Reading a minibinder interface on a CopC domain

The target is a CopC domain-containing protein from Stenotrophomonas. Its site is a patch of strands and loops mixing hydrophobic side chains, a few charges and exposed backbone.

Target sequence: MSHSLFRPASLAVLMFGLAAAPWALAHPSLVRSSPAAGATVAPANQIELQFSERVLPRATRIELRMAHGRLQMAIPTASQQVSADGHTLRAGFEAPLSAGEYHLQWRAVGQDSHPITGDYRFTVK

The starting design is a 76-residue minibinder with two helices: PLVTLPDLSEEEFEEFLGFFQSYMLRLMAAADDASSEGDESARRRRRRYRRLYRYFMRMYRRYQRRQRRRRRRRRQ

The two are predicted to dock like this:
């Protein structure tokens, strides 16, 4: 009687759902970044984003903003390039990033032409 | 697109401006060095940095004028 809320059909659907969930989470995504999300790092003049699948160079980019409370100001990049293997986006800056809080927004387009977006923050000290 | 500056404390704005101003000046200086070394695209990048910097400085000067007017009114 304690298991009357748990029916065989519901269990089969749940088990099928669990098997499918890793597939849905395996969409092209940000695997890692430098600086990492939430990290505090020393000044550097390059940002790297690594994606789980190949991305289209012409449609894959970032926007970086220097943040202070509610204030945000766009920080211009000197360059943005996707690696030859298609997995890494590198953004270069004319000078090392100064101390401050940053908000990075990214957009990547995988081989199926589906755009994927995300964002994260990091700190430079 | 530039961020608007709504209701900001003087301390918040001055702190942000100092940091941003310093960085933009470093970008322009680095682009000048690259241009003098033959990087033709660096001149275009420097012009972009200078335009952003000038826009921000116009907003800062406008803000300073408002603060001076507020101080004069409170003294009357």
């Amino acid at each position: 009687m304690s298991h009357s809320l748990f029916r065989p059909a519901s269990l089969a659907v749940l088990m099928f759902g669990l098997a499918a969930a890793p597939w849905a989470l395996a969409h092209p995504s940000l695997v890692r970044s430098s600086p990492a999300a939430g990290a505090t790092v020393a000044p550097a003049n390059q940002i790297e984003l690594q994606f789980s699948e190949r991305v289209l160079p012409r449609a894959t980019r970032i926007e970086l903003r220097m943040a202070h409370g509610r204030l945000q100001m766009a920080i211009p990049t000197a360059s943005q390039q996707v690696s030859a293997d298609g997995h890494t986006l590198r953004a270069g800056f004319e000078a090392p990033l100064s101390a401050g809080e940053y908000h990075l927004q990214w957009r990547a387009v995988g081989q199926d032409s589906h755009p994927i977006t995300g964002d994260y923050r990091f700190t430079v000290k | 697109p530039l961020v608007t500056l709504p209701d900001l404390s003087e301390e918040e704005f001055e702190e942000f401006l100092g940091f941003f101003q310093s960085y933009m000046l470093r970008l322009m200086a680095a682009a000048d060095d690259a241009s003098s070394e033959g990087d033709e695209s660096a001149r275009r990048r420097r012009r972009r940095y200078r335009r952003l910097y000038r826009y921000f400085m116009r907003m800062y000067r406008r803000y300073q004028r408002r603060q001076r007017r507020r101080r004069r009114r409170r003294r009357q």

The site runs from target Met66 to Ala78 and from Phe93 to Ser98. Every structure and outcome here is computed by a model, and none has been tested experimentally. Each trial makes one mutation in the binder and compares it with the parent sequence, the best design so far.

What does p.Tyr23Thr do in the first helix? Predicted binding is weaker. The tyrosine lies against target Ile75, Ala95, Pro96 and Leu97 and hydrogen-bonds to the Ala95 backbone, whereas threonine meets only Met73. Binder Phe16, Phe20 and Phe56 also lose contacts, which a new salt bridge from binder Glu12 to target Arg70 apparently cannot offset.

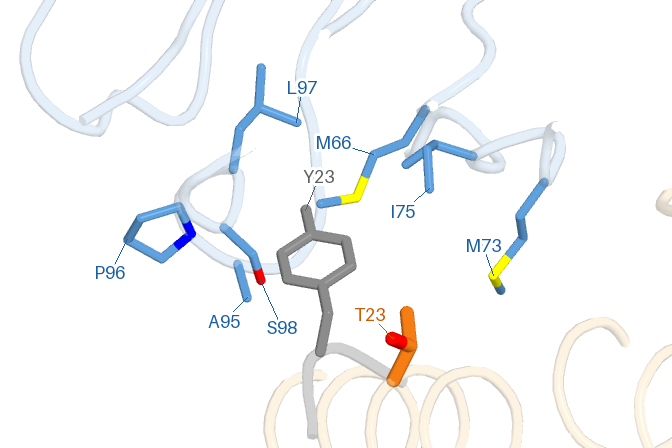
p.Tyr23Thr near target Met73, Ile75 and Ala95 to Leu97, with the old side chain gray, the new one orange and target residues blue. Throughout, dashed lines are the polar contacts of just the one model drawn; a bond that most other predictions lack is treated as absent in the text.

How about p.Ala34Leu, further along that helix? The calculation shows no clear preference. Both side chains only graze target Glu94, so the added bulk seems to find little to grip.

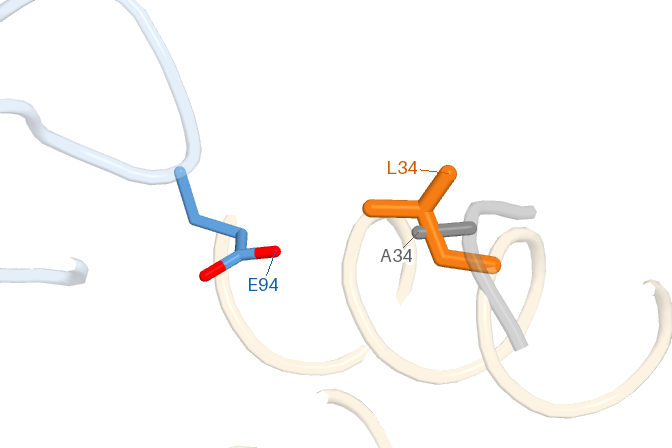
p.Ala34Leu beside target Glu94.

What follows from p.Arg48Lys in the second helix? Predicted binding is about the same. Lysine, also long and positively charged, keeps the arginine's hydrogen bond to the backbone of target Thr77.

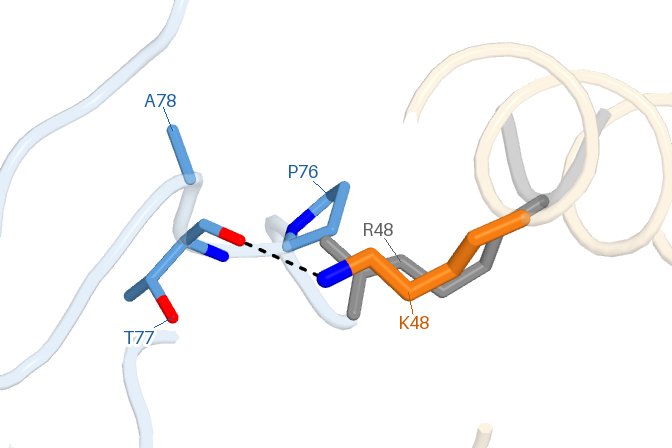
p.Arg48Lys with target Pro76, Thr77 and Ala78.

How does the larger ring of p.Tyr23Trp fare? It is strongly disfavored by the calculation. Tryptophan keeps target Ile75 but gives up Ala95, Pro96, Leu97 and the hydrogen bond, and the rest of the interface shifts as it does with threonine. Being aromatic is evidently not enough here.

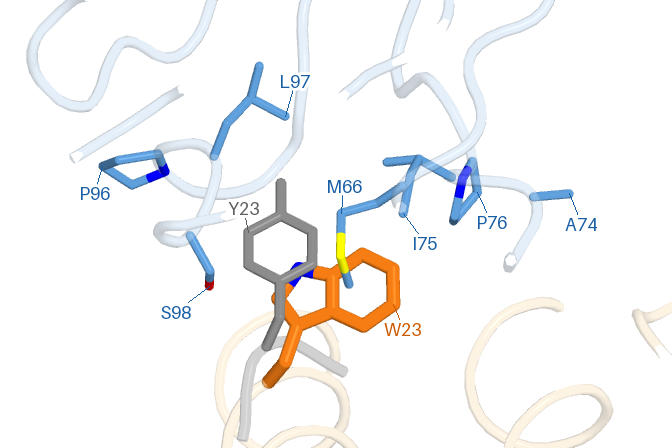
p.Tyr23Trp with target Ile75, Pro96 and Leu97.

What happens with p.Tyr49Thr in the second helix? Predicted binding is much weaker. The tyrosine rests against target Pro76 and Glu94 and hydrogen-bonds to that glutamate. Threonine is probably too short to do the same, but the model cannot place this variant reliably.

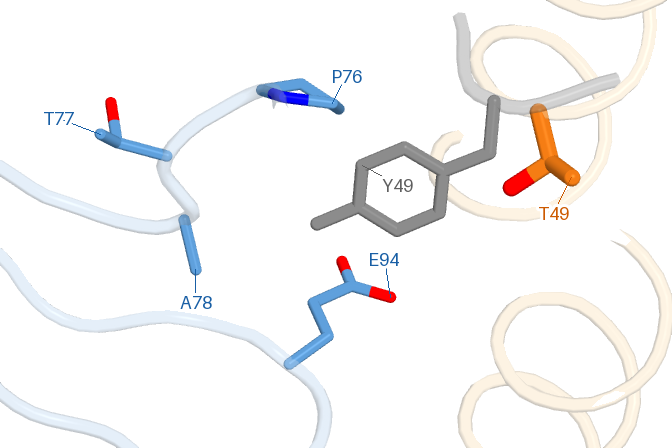
p.Tyr49Thr near target Pro76 and Glu94.

And if a side chain is cut down to a methyl group, as in p.Tyr23Ala? The calculation disfavors it heavily. Alanine only brushes target Met73, with none of the tyrosine's contacts. The three replacements together suggest that this spot needs tyrosine's particular shape and the reach of its hydroxyl.

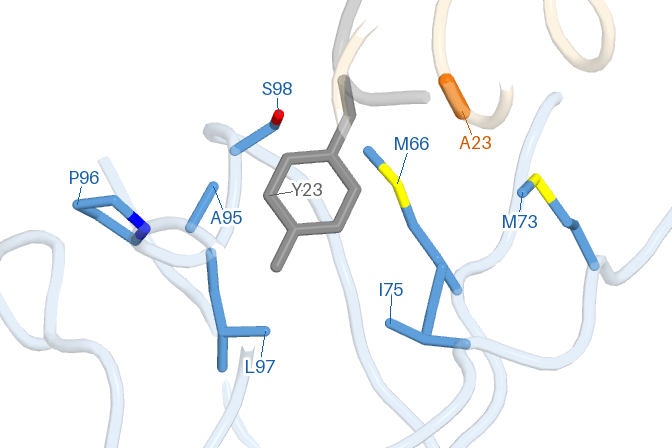
p.Tyr23Ala with target Met73, Ile75 and Ala95 to Leu97.

What is the effect of p.Ala31Leu in the first helix? Predicted binding is far weaker. Leucine touches target Glu94 as alanine does, but binder Tyr23 loses its hydrogen bond, Phe16 and Phe20 lose contacts, and Phe19 and Tyr23 now meet target Met73. The extra bulk probably nudges the helix out of position.

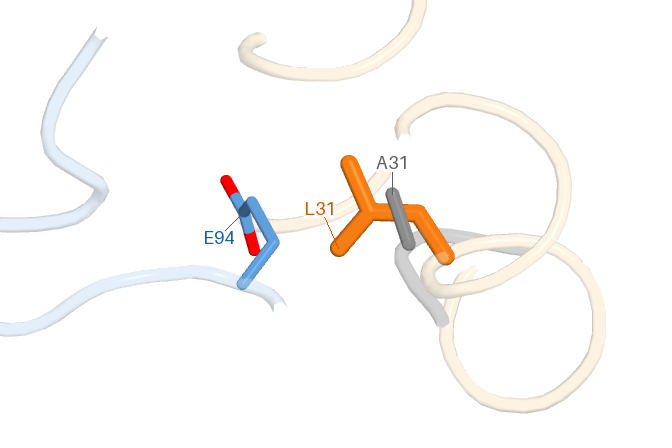
p.Ala31Leu beside target Glu94.

Where does p.Ala34Glu lead? It leads to much weaker predicted binding, with no dependable placement of the binder. The alanine sits just within reach of target Glu94, and leucine is tolerated here, so repulsion between like charges is a likelier cause than size.

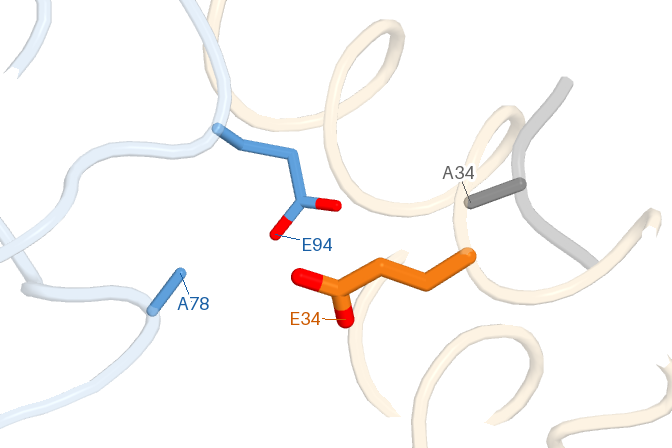
p.Ala34Glu laid onto the earlier design's pose, with target Ala78 and Glu94.

What about p.Ala30Asn, one turn earlier? This mutation is sharply disfavored by the calculation. Alanine fits against target Glu94, while the variant's position on the target is uncertain. Asparagine is larger, polar and less suited to a helix, and any of these could be responsible.

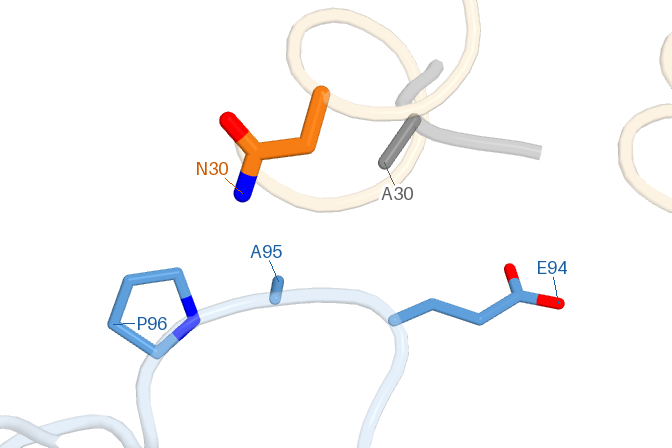
p.Ala30Asn near target Glu94, Ala95 and Pro96.

How does the second helix respond to p.Phe56Met? Predicted binding hardly changes. The ring touches target Met73, whereas the new methionine makes no lasting contact. Binder Phe20 and Tyr23 lose some packing and the Glu12 salt bridge to target Arg70 appears, so the ring may be dispensable or its loss offset.

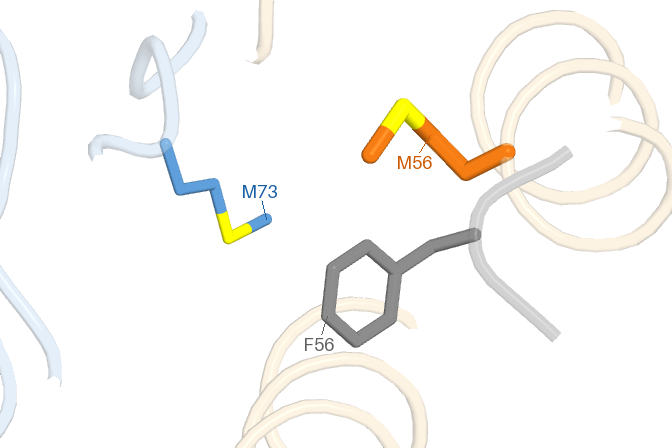
p.Phe56Met beside target Met73.

What comes of removing a hydroxyl with p.Tyr49Phe? Predicted binding becomes far weaker, and the model settles on no trustworthy arrangement. Phenylalanine has the ring that could cover target Pro76 but cannot hydrogen-bond to Glu94, which points to that bond as important.

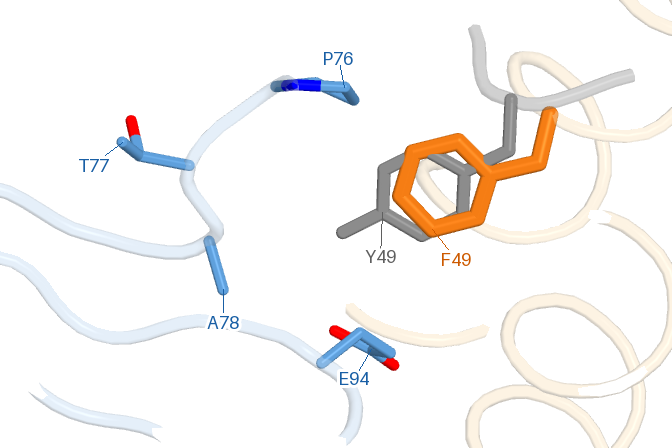
p.Tyr49Phe near target Pro76 and Glu94.

What does p.Leu2Ile do in the N-terminal loop? The calculation neither favors nor disfavors it. Isoleucine reaches target Met73, where leucine has no consistent partner, but the added contact brings no clear benefit.

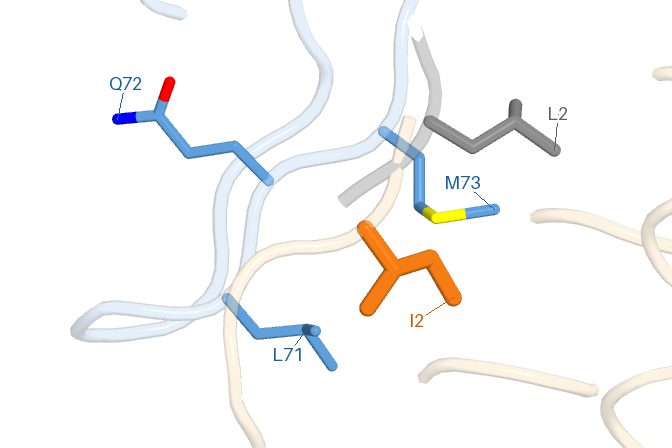
p.Leu2Ile with target Leu71, Gln72 and Met73.

And p.Thr4Val, in the same loop? Predicted binding is stronger. Threonine only skims target Leu71, while valine settles against Arg70. Swapping a hydroxyl for a methyl group may suit the hydrocarbon stretch of that arginine. This is the first mutation carried forward, and the parent sequence now contains Val4.

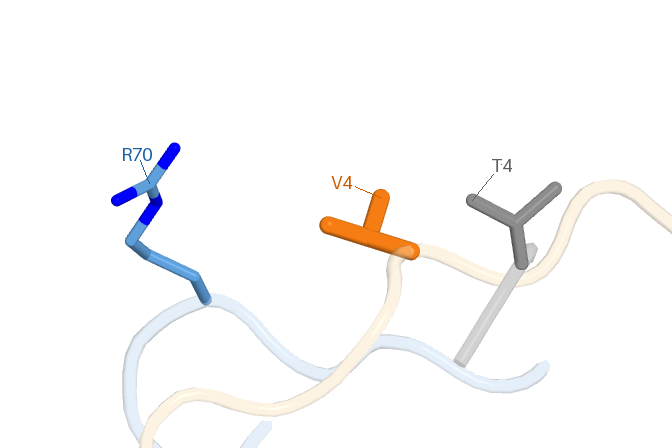
p.Thr4Val beside target Arg70, with the old binder laid onto the new pose.

How does p.Ala31Tyr compare with this parent sequence? It is strongly disfavored by the calculation. The alanine's close fit against target Glu94 gives way to a complex the model cannot define with confidence. As with leucine, lack of room is the likely explanation.

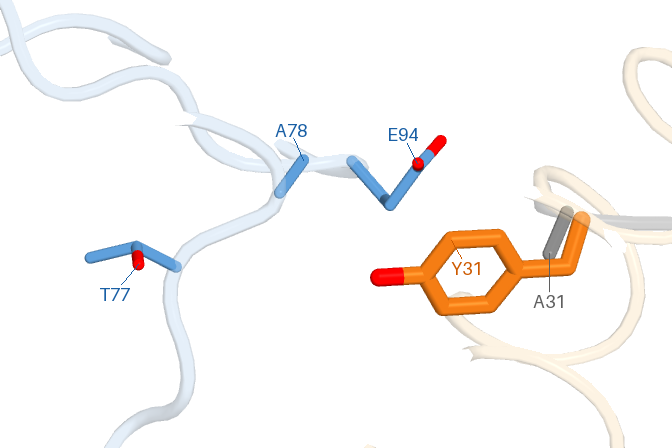
p.Ala31Tyr with target Thr77, Ala78 and Glu94.

What does p.Arg48Leu bring? It brings weaker predicted binding. Leucine's side chain cannot donate a hydrogen bond, so the link to the target Thr77 backbone disappears, leaving only a glancing touch on Pro76.

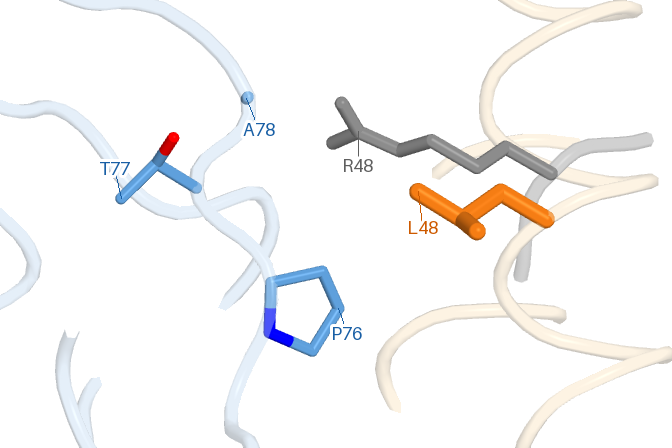
p.Arg48Leu near target Pro76 and Thr77.

How does a different ring do, in p.Tyr49His? Predicted binding is much weaker, and the binder's placement is unreliable. Histidine can donate a hydrogen bond but is shorter than tyrosine. Taken with threonine and phenylalanine, this suggests that spanning target Pro76 and Glu94 takes both a ring and a donor at the right distance.

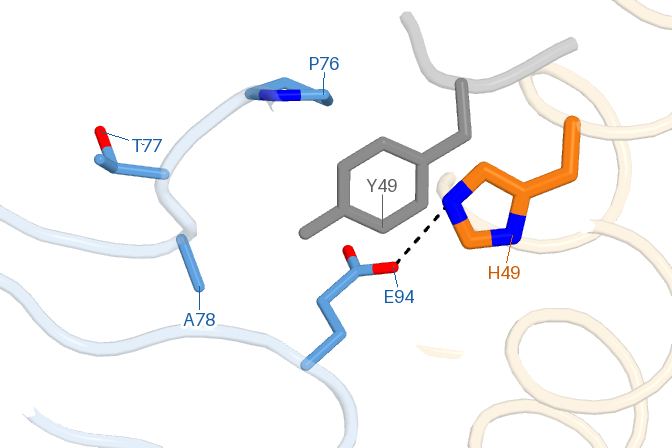
p.Tyr49His near target Pro76 and Glu94.

What of the long, flexible side chain in p.Arg48Met? The calculation disfavors it. Methionine does lie against target Pro76, but the hydrogen bond to Thr77 is gone. Since lysine is tolerated and leucine is not, a positively charged donor seems to matter more here than hydrophobic contact.

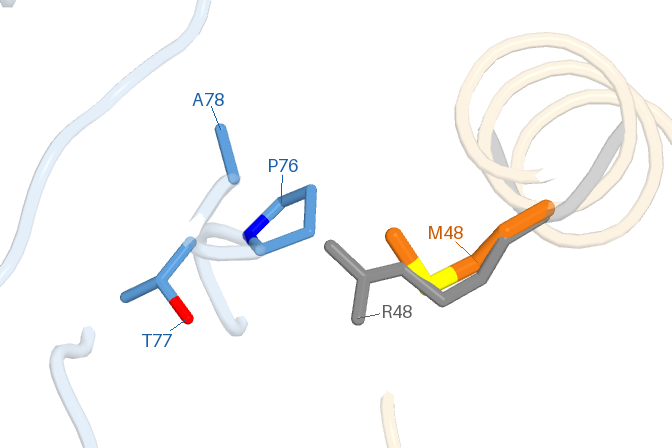
p.Arg48Met near target Pro76 and Thr77.

What comes of adding a hydroxyl with p.Phe20Tyr, in the first helix? The mutation is favored by the calculation. Tyrosine keeps the phenylalanine's contacts with target Met66, Met73 and Ile75, and also touches Ala74 and hydrogen-bonds to its backbone. The gain probably comes from pairing with an exposed backbone group while preserving the ring's fit. Tyr20 joins Val4 in the parent sequence.

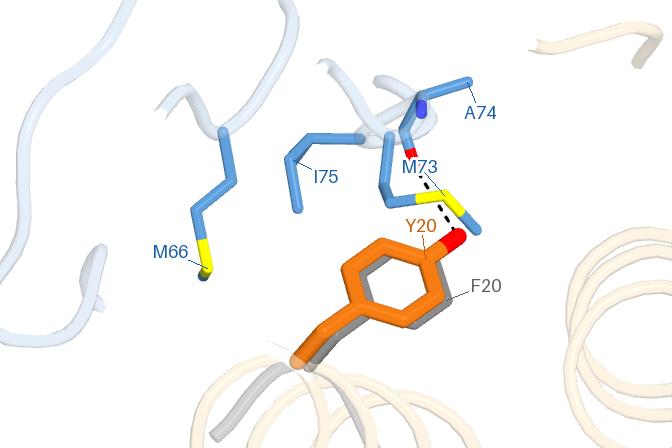
p.Phe20Tyr with target Met66, Met73, Ala74 and Ile75.

And next door, what does p.Phe19Asn do? Predicted binding is essentially unchanged. Both residues make only marginal contact with target Met66, so this ring appears to contribute little. Binder Leu5 loses its contact with target Leu71, at no evident cost, and the parent sequence keeps Phe19.

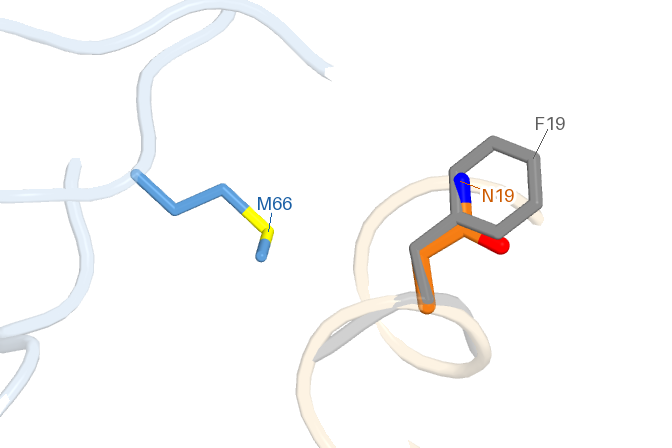
p.Phe19Asn beside target Met66.

The best design overall therefore carries p.Thr4Val and p.Phe20Tyr. It is favored over the starting design by the calculation, and its interface is predicted with confidence.

Final sequence: PLVVLPDLSEEEFEEFLGFYQSYMLRLMAAADDASSEGDESARRRRRRYRRLYRYFMRMYRRYQRRQRRRRRRRRQ

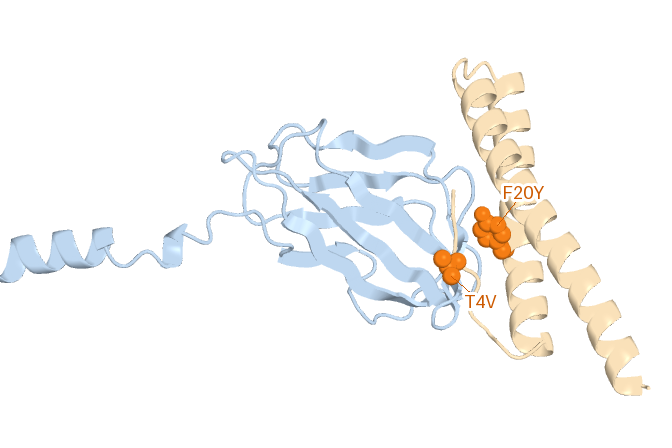
The whole final complex, with the target pale blue, the binder pale orange and the side chains that differ from the start as orange spheres.

So what does this target want from a binder? The predictions favor tyrosines that combine packing with a hydrogen bond: binder Tyr20 to the target Ala74 backbone, Tyr23 to the Ala95 backbone and Tyr49 to Glu94. They also favor a long, positively charged donor at binder position 48, arginine or lysine, for the target Thr77 backbone, and a small alanine at positions 30 and 31, where the helix passes close to target Glu94.

Binder Leu5, Leu8, Phe13 and Phe16 cover the patch around target Leu71, Met24, Leu27 and Leu52 surround target Pro76, and Arg45 forms a salt bridge with Glu94, although no trial mutates these positions. Valine is favored over threonine at binder position 4, but its contact with target Arg70 is not evident in the final complex, so the reason remains uncertain. Binder positions 2, 19 and 56 accept the one change tried at each, and position 34 accepts leucine.

What the predictions advise against is replacing binder Tyr23 or Tyr49, enlarging Ala30 or Ala31, trading the donor at position 48 for a hydrophobic side chain, or putting a negative charge at position 34, next to target Glu94.